# Binder variants against a Menderavirus aminoacyl-tRNA hydrolase

The target is an aminoacyl-tRNA hydrolase from Menderavirus. Its binding site is a largely helical surface bordered by strands and loops.

Target sequence: MKLYTIINSRQPGMLGGVQAGHAIAEMTFHYAQNDWVKDFFMFGQGPFVFLKGPNTHEKMQELFLQIADLIEPLEIPIHGFFEPDLNNTMTAISFIVPTPQELDVKPIHDLFAILDTFHTAR

Starting design, a 75-residue minibinder with three helices: SRLERLAEELAQKLADGFQEFLDGSATAEEVSERMLGVIDEYARRAAFKSDDEAREFMREVAERVAAKARERARQ

The two are predicted to dock like this:
């Protein structure tokens, strides 16, 4: 399993890494009873991956919904952090997913096709 | 190093919050709101020189939280 965080590439006066930290923490606490979240943190050693996302609130929200449509039917949660100091702009998206090798189903393959279009933030 | 010490401290606080939620001592909303302030406090103390440094710090914190959660699950 991998923990992905997609960071809004335009955050005036903010560090994307801090926004990513907020998204990861909120996702973890809001969904701590979810089996995928528990398995990653309690039993897994999967990597953390940071991606450079779109540069607008609207495109980040579109991406969030696109990913949610793929993974929520698998009971995999997705969380977006909204930065109050940037007029509640969605600054980061975080979720935990199995790889296609771990779960060989179309929604996971489609997800990774989307994720492969983004550059790592690091 | 200073950043490693801060990462360990923040990871400890986040792991404690996670355990409080699991134990039923706090709701997810209560822990999340408290941890928002804790993360911002540590980000200010860290005084990151670049966004790369901030991302690496938060990766280290999250890895430490996961290790602490695994250790607690074995006990």

Binder helix 1 lies against target F29, A32 and M42, and helix 2 against V18, H22 and F29. Helix 3 runs from target L15, G16 and G17 past F50 and F48 to F41. All structures and binding outcomes here are computed, not measured.

## E56D

Binder E56, in helix 3, forms a salt bridge with target R122. With aspartate here, predicted binding is essentially unchanged, and the starting design is retained. The shorter acid hardly reaches R122, which suggests that the bridge contributes little.

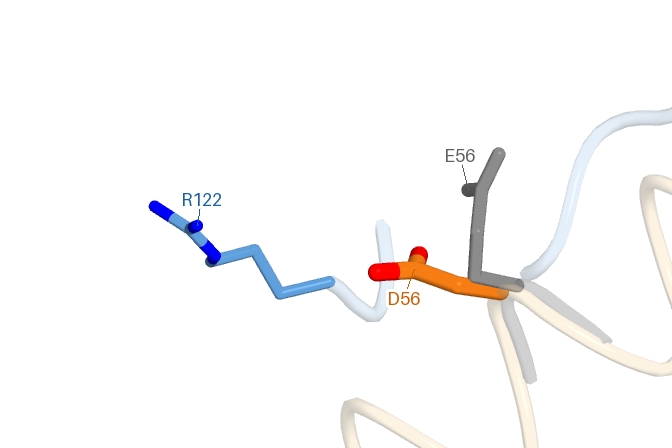
E56D beside target R122, with the old side chain in gray, the new in orange and the target in blue. Throughout, dashed lines are the polar contacts of just the one model drawn; the text counts only contacts that most of the models share.

## F18I

Binder F18, in helix 1, rests against target T28, F29, A32 and M42. The isoleucine design is predicted to bind about as well and is not kept. I18 touches only T28 and F29, and binder L22 leaves target M42, so these lost contacts appear dispensable.

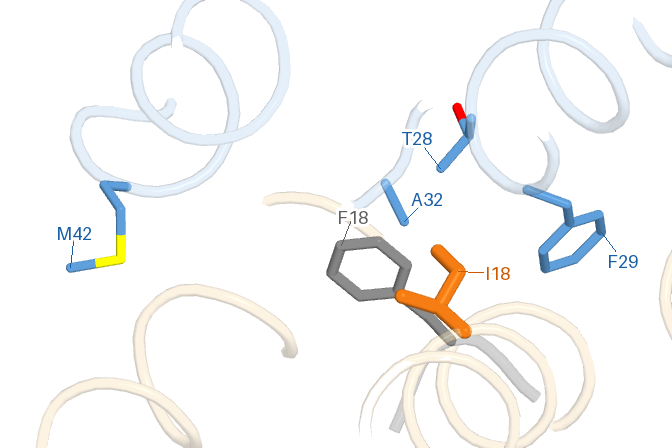
F18I with target T28, F29, A32 and M42.

## A62F

Binder A62, midway along helix 3, touches only target F48. With phenylalanine, the design is predicted to bind much more tightly and becomes the best design so far. The ring reaches target G21, I24 and A25 as well as F48, and binder V65 gains contact with target F41. Small G21 and A25 probably leave a hydrophobic hollow that the ring fills and alanine cannot.

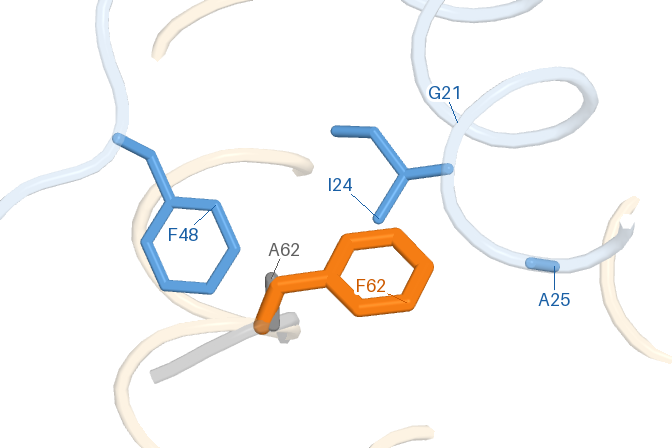
A62F with target G21, I24, A25 and F48.

## R59K/F62Q

In helix 3, binder R59 touches target F50 and hydrogen-bonds to the F48 backbone, while F62 sits among target G21, I24, A25 and F48. The double change comes out far behind in the prediction. The binder cannot be placed reliably, so its new contacts are unknown. A polar amide in the hydrophobic hollow is a plausible cause, but its effect cannot be separated from that of R59K.

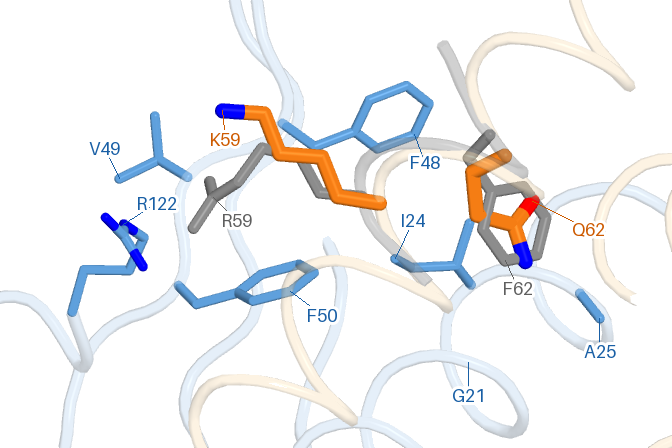
R59K/F62Q with target G21, I24, A25, F48, F50 and R122.

## L36R

Binder L36, in helix 2, lies against target H22 and E26 in the best design so far. Arginine improves predicted binding and is carried forward alongside A62F. R36 touches target H22 and F81 and forms a salt bridge with E26. It likely suits this mixed patch because its long stem preserves packing while its charged tip pairs with the acid.

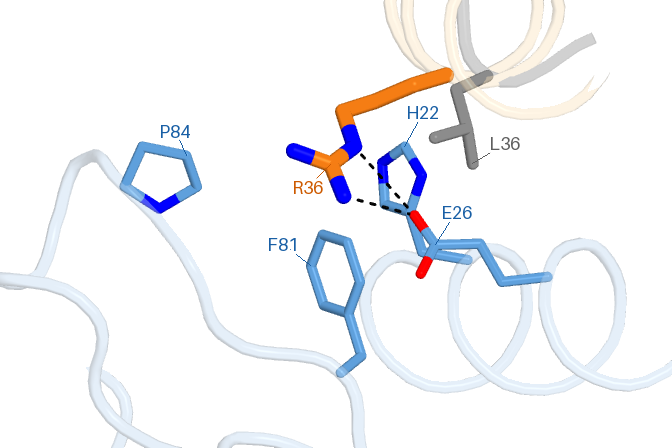
L36R with target H22, E26, F81 and P84.

## S50N

Binder S50, in the loop before helix 3, only grazes target L15. Asparagine makes no clear difference to the prediction, so serine stays. N50 is just as peripheral, consistent with a position that contributes little.

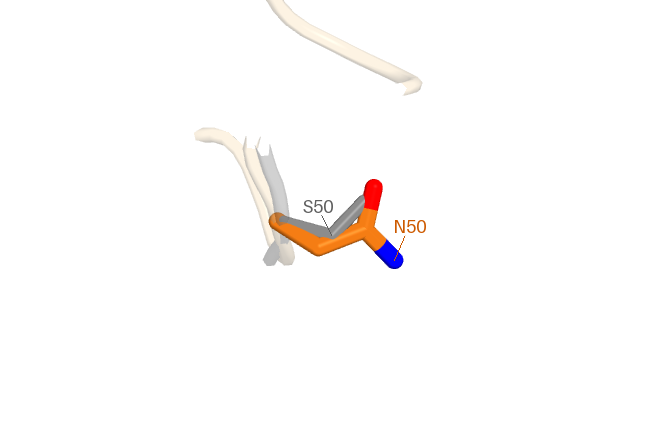
S50N, with no target residue near enough to be drawn.

## D51Y

Binder D51, at the start of helix 3, touches target L15 and G16 and hydrogen-bonds to the backbone of G16 and G17. Tyrosine is expected to hurt binding considerably. Y51 lies against target M14, G16 and A121 without those hydrogen bonds. Binder F48 and A54 both lose target L15, although binder R55 and M58 gain contacts. The bulky ring may unsettle nearby packing as well as removing an acid from the start of a target helix.

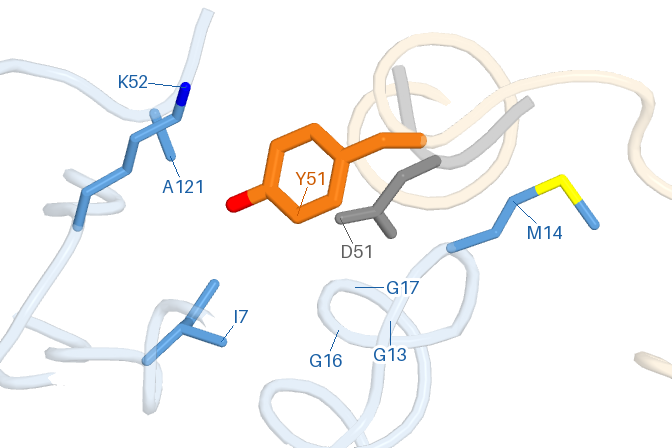
D51Y with target M14, G16, G17 and A121.

## V31E/F62V

Binder V31, in helix 2, touches target F29, and F62 occupies the hollow at target G21 and A25. This design is predicted to bind much more weakly. E31 still meets F29, while V62 touches target I24, F41 and F48 but misses G21 and A25. Binder R70 also loses its hydrogen bond to target G44. An underfilled hollow and a charge against an aromatic ring could both contribute.

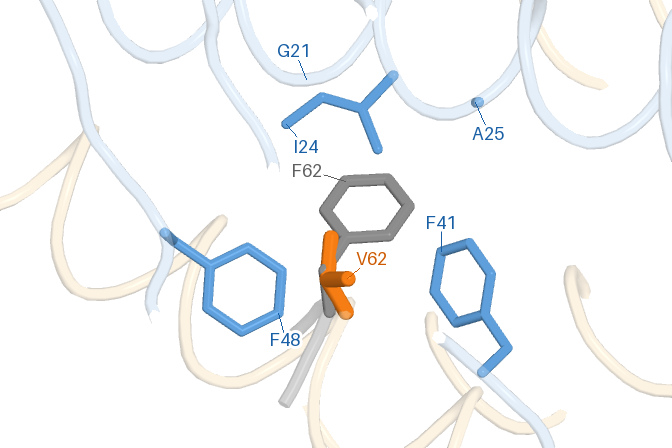
F62V with target G21, I24, A25, F41 and F48.

## R36W/A54Q

Binder R36 pairs with target E26 and touches H22 and F81, while A54, in helix 3, sits against target L15 and G17. Predicted binding is greatly reduced. W36 adds contact with target P84 but gives up the salt bridge. Q54 hydrogen-bonds to the backbone of target G16, G17 and V18, yet binder A43 and F48 lose contact with V18, and F48 also with L15. The missing charge pair, crowding by glutamine, or both may outweigh the new bonds.

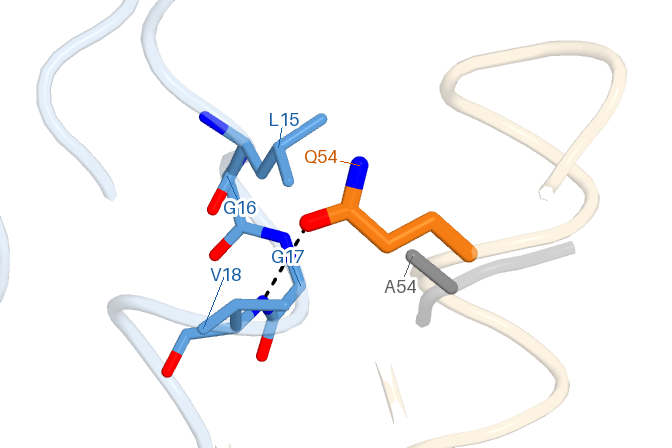
A54Q with target L15, G16, G17 and V18.

## F62M

The ring of binder F62 contacts target G21, I24, A25 and F48. With methionine, the design is predicted to bind far worse. M62 keeps G21, I24 and F48 but loses A25, and contacts shift around target G16 and G17. A flexible, slimmer chain probably fills the hollow less completely than a flat ring.

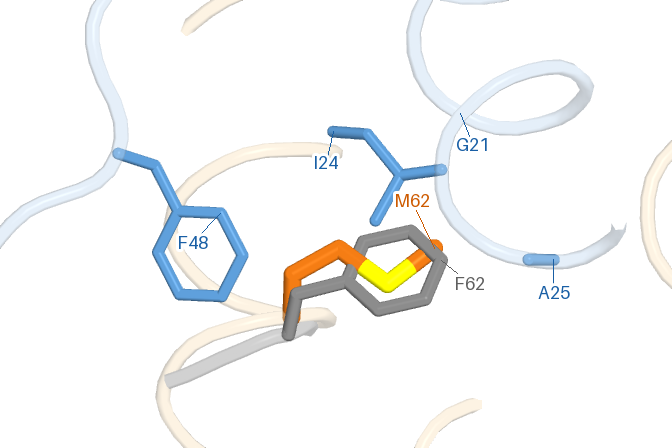
F62M with target G21, I24, A25 and F48.

## A43Q

Binder A43, late in helix 2, touches target V18. The glutamine design falls far behind in the prediction. Q43 still touches V18, so the contacts do not explain the drop. A larger, polar side chain may simply fit poorly against this nonpolar residue.

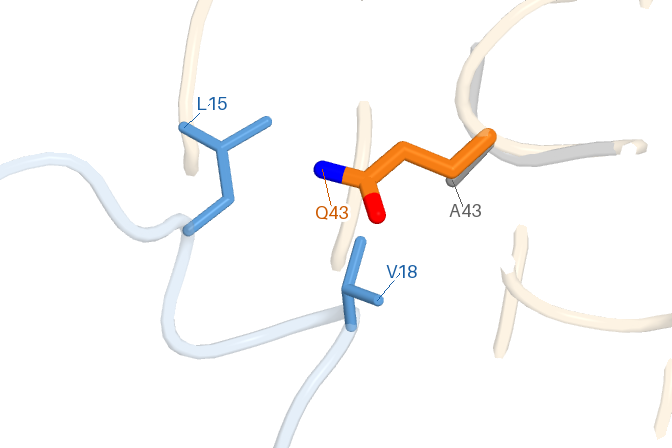
A43Q with target L15 and V18.

## F62I

Binder F62 spans the space from target G21 and A25 to I24 and F48. Isoleucine sharply reduces predicted binding. Like valine, it touches target I24, F41 and F48 and misses G21 and A25, and the hydrogen bond from binder R70 to target G44 again disappears. Hydrophobicity alone seems insufficient without the ring's reach and shape.

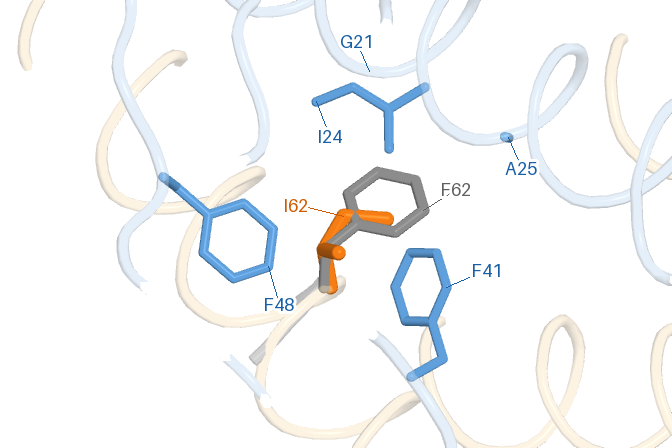
F62I with target G21, I24, A25, F41 and F48.

## A28L/S50W

Binder A28, early in helix 2, brushes target F29 and H30, and S50 brushes target L15. The pair of changes is predicted to weaken binding. L28 makes fuller contact with F29 and H30, while W50 finds no stable partner. Binder F21 loses target Q33, and R70 loses its bond to target G44. The added bulk may shift the binder, though neither change is tested alone.

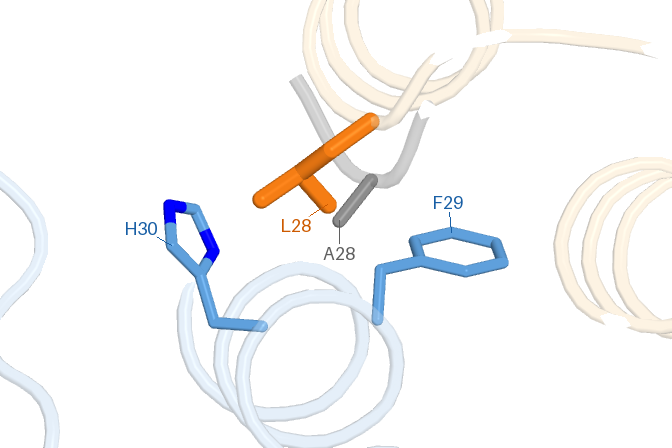
A28L with target F29 and H30.

## E63L

Binder E63, in helix 3, lies against target F48. The leucine design comes out about level in the prediction and is not adopted. L63 makes the same contact, suggesting that the glutamate's carbon stem already supplies the useful packing.

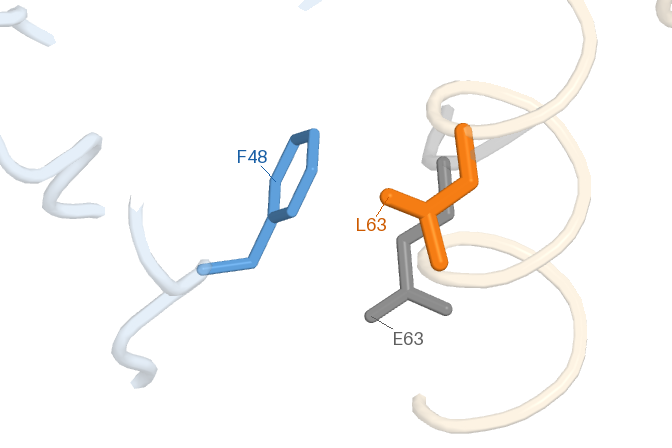
E63L with target F48.

## I39Q

Binder I39, in helix 2, rests on target H22. Glutamine is expected to hurt binding. Q39 keeps that contact and adds a hydrogen bond to the H22 backbone, while binder A54 loses target G17. The new bond probably does not repay the cost of taking an amide out of water.

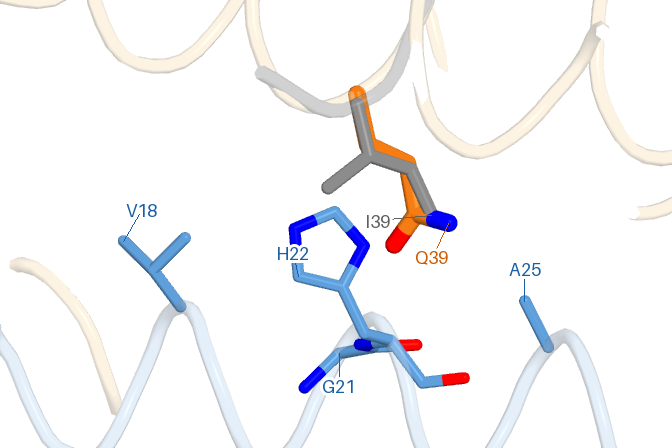
I39Q with target V18, G21, H22 and A25.

## L14D/D51Q

Binder L14, in helix 1, touches target F29, and D51 hydrogen-bonds to the backbone of target G16 and G17. This design is predicted to bind more weakly. D14 remains against F29, while Q51 touches target L15 and bonds to the backbone of M14 and G16. Either the acid beside a nonpolar ring or the rearranged hydrogen bonds could be responsible.

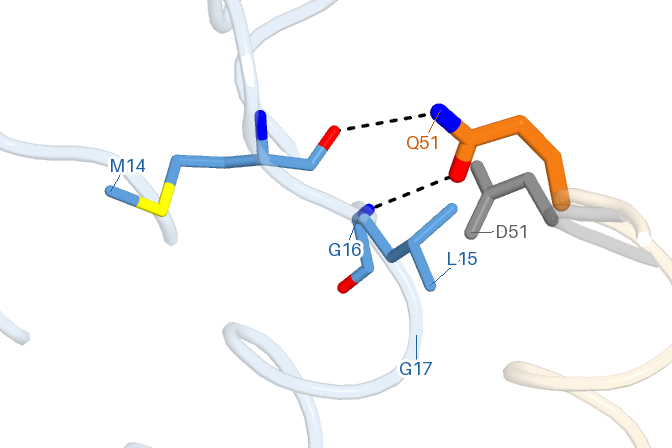
D51Q with target M14, L15, G16 and G17.

## F21T/R55I

Binder F21, in helix 1, touches target A32 and Q33. Binder R55, in helix 3, touches target G17, F50 and A121 and hydrogen-bonds to the A121 backbone. The design comes out ahead in the prediction, and both changes join A62F/L36R in the best design so far.

I55 gives up the hydrogen bond but keeps the packing and adds target I7. T21 meets target F29, binder F18 trades F29 for target V37 and F41, and the backbone of binder L22 bonds to target Q33. The gain may come from isoleucine suiting a nonpolar patch, from helix 1 settling differently, or from both.

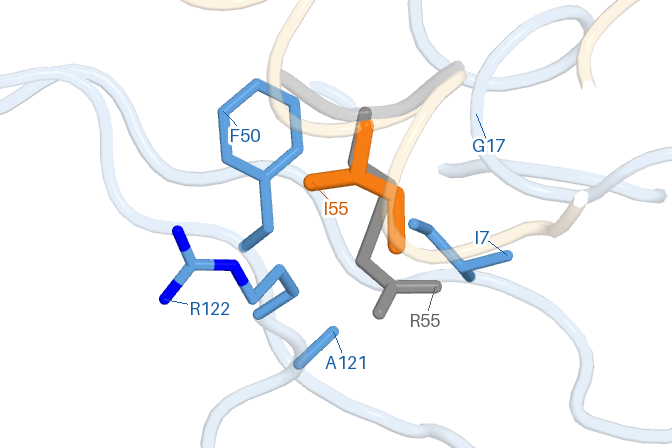
R55I with target I7, G17, F50, A121 and R122.

## D51V

Binder D51 still touches target L15 and bonds to the backbone of G16 and G17. With valine, predicted binding is about unchanged, and aspartate is retained. V51 touches only target M14, and binder F48 and A54 lose target L15. The hydrogen bonds thus appear dispensable in this design. Tyrosine caused similar losses, so its penalty may owe more to bulk, although it was tested before F21T/R55I.

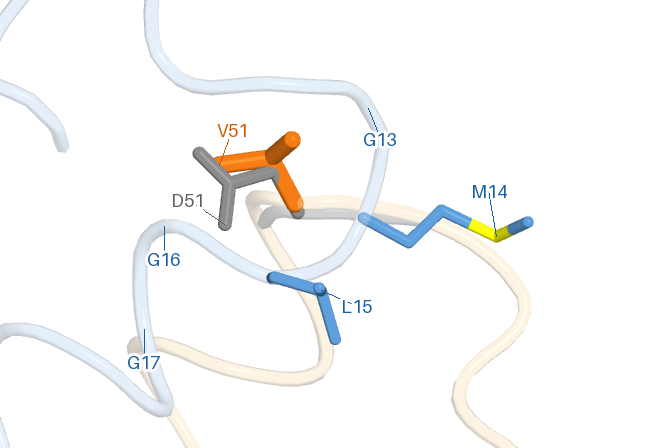
D51V with target M14, L15, G16 and G17.

## F18Y/R70K

Binder F18 now contacts target T28, A32, V37, F41 and M42. Binder R70, late in helix 3, touches target M42 and hydrogen-bonds to the G44 backbone. The design is predicted to bind about equally well, and neither change is kept. Y18 exchanges V37 for target F29, and K70 preserves the hydrogen bond, so these conservative replacements seem to do much the same work.

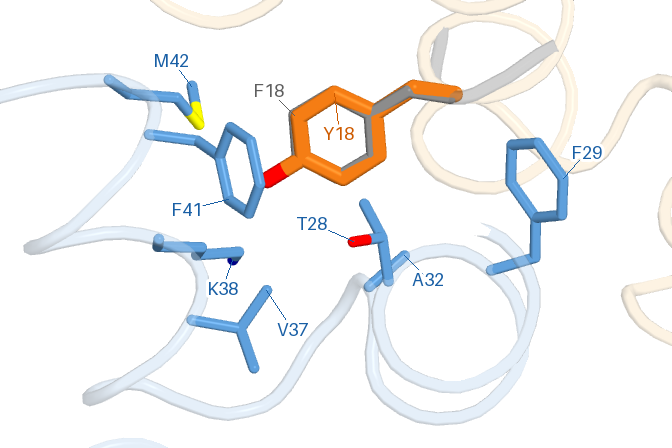
F18Y with target T28, F29, A32, V37, F41 and M42.

## F21T/L36R/R55I/A62F

The best design overall carries F21T/L36R/R55I/A62F. It is predicted to bind far more tightly than the starting design, and its interface is modelled with confidence.

Final sequence: SRLERLAEELAQKLADGFQETLDGSATAEEVSERMRGVIDEYARRAAFKSDDEAIEFMREVFERVAAKARERARQ

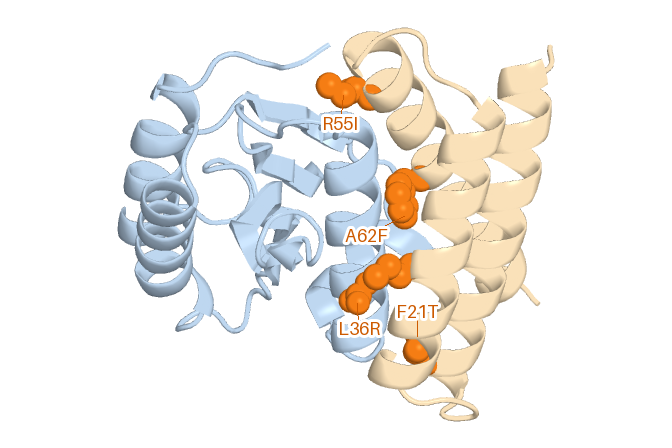
The final complex, with the target in pale blue, the binder in pale orange and side chains that differ from the start as orange spheres.

The predictions most clearly favor phenylalanine at binder position 62, among target G21, I24, A25 and F48, and also favor arginine at 36 beside target E26. Isoleucine at 55, near target I7 and F50, and threonine at 21 are favored as a pair. Nonpolar residues are preferred to glutamine at binder 39 and 43, with isoleucine against target H22 and alanine against V18. Binder positions 18, 56, 63 and 70 tolerate the replacements tried.

The predictions argue against smaller or non-aromatic residues at 62 and against tyrosine at 51, where aspartate or valine serves. Paired changes suggest, less firmly, avoiding acids at binder 14 and 31 beside target F29, and extra bulk at 54. Overall, the modelled site favors well-fitted nonpolar packing and a matched charge at target E26 over additional hydrogen bonds.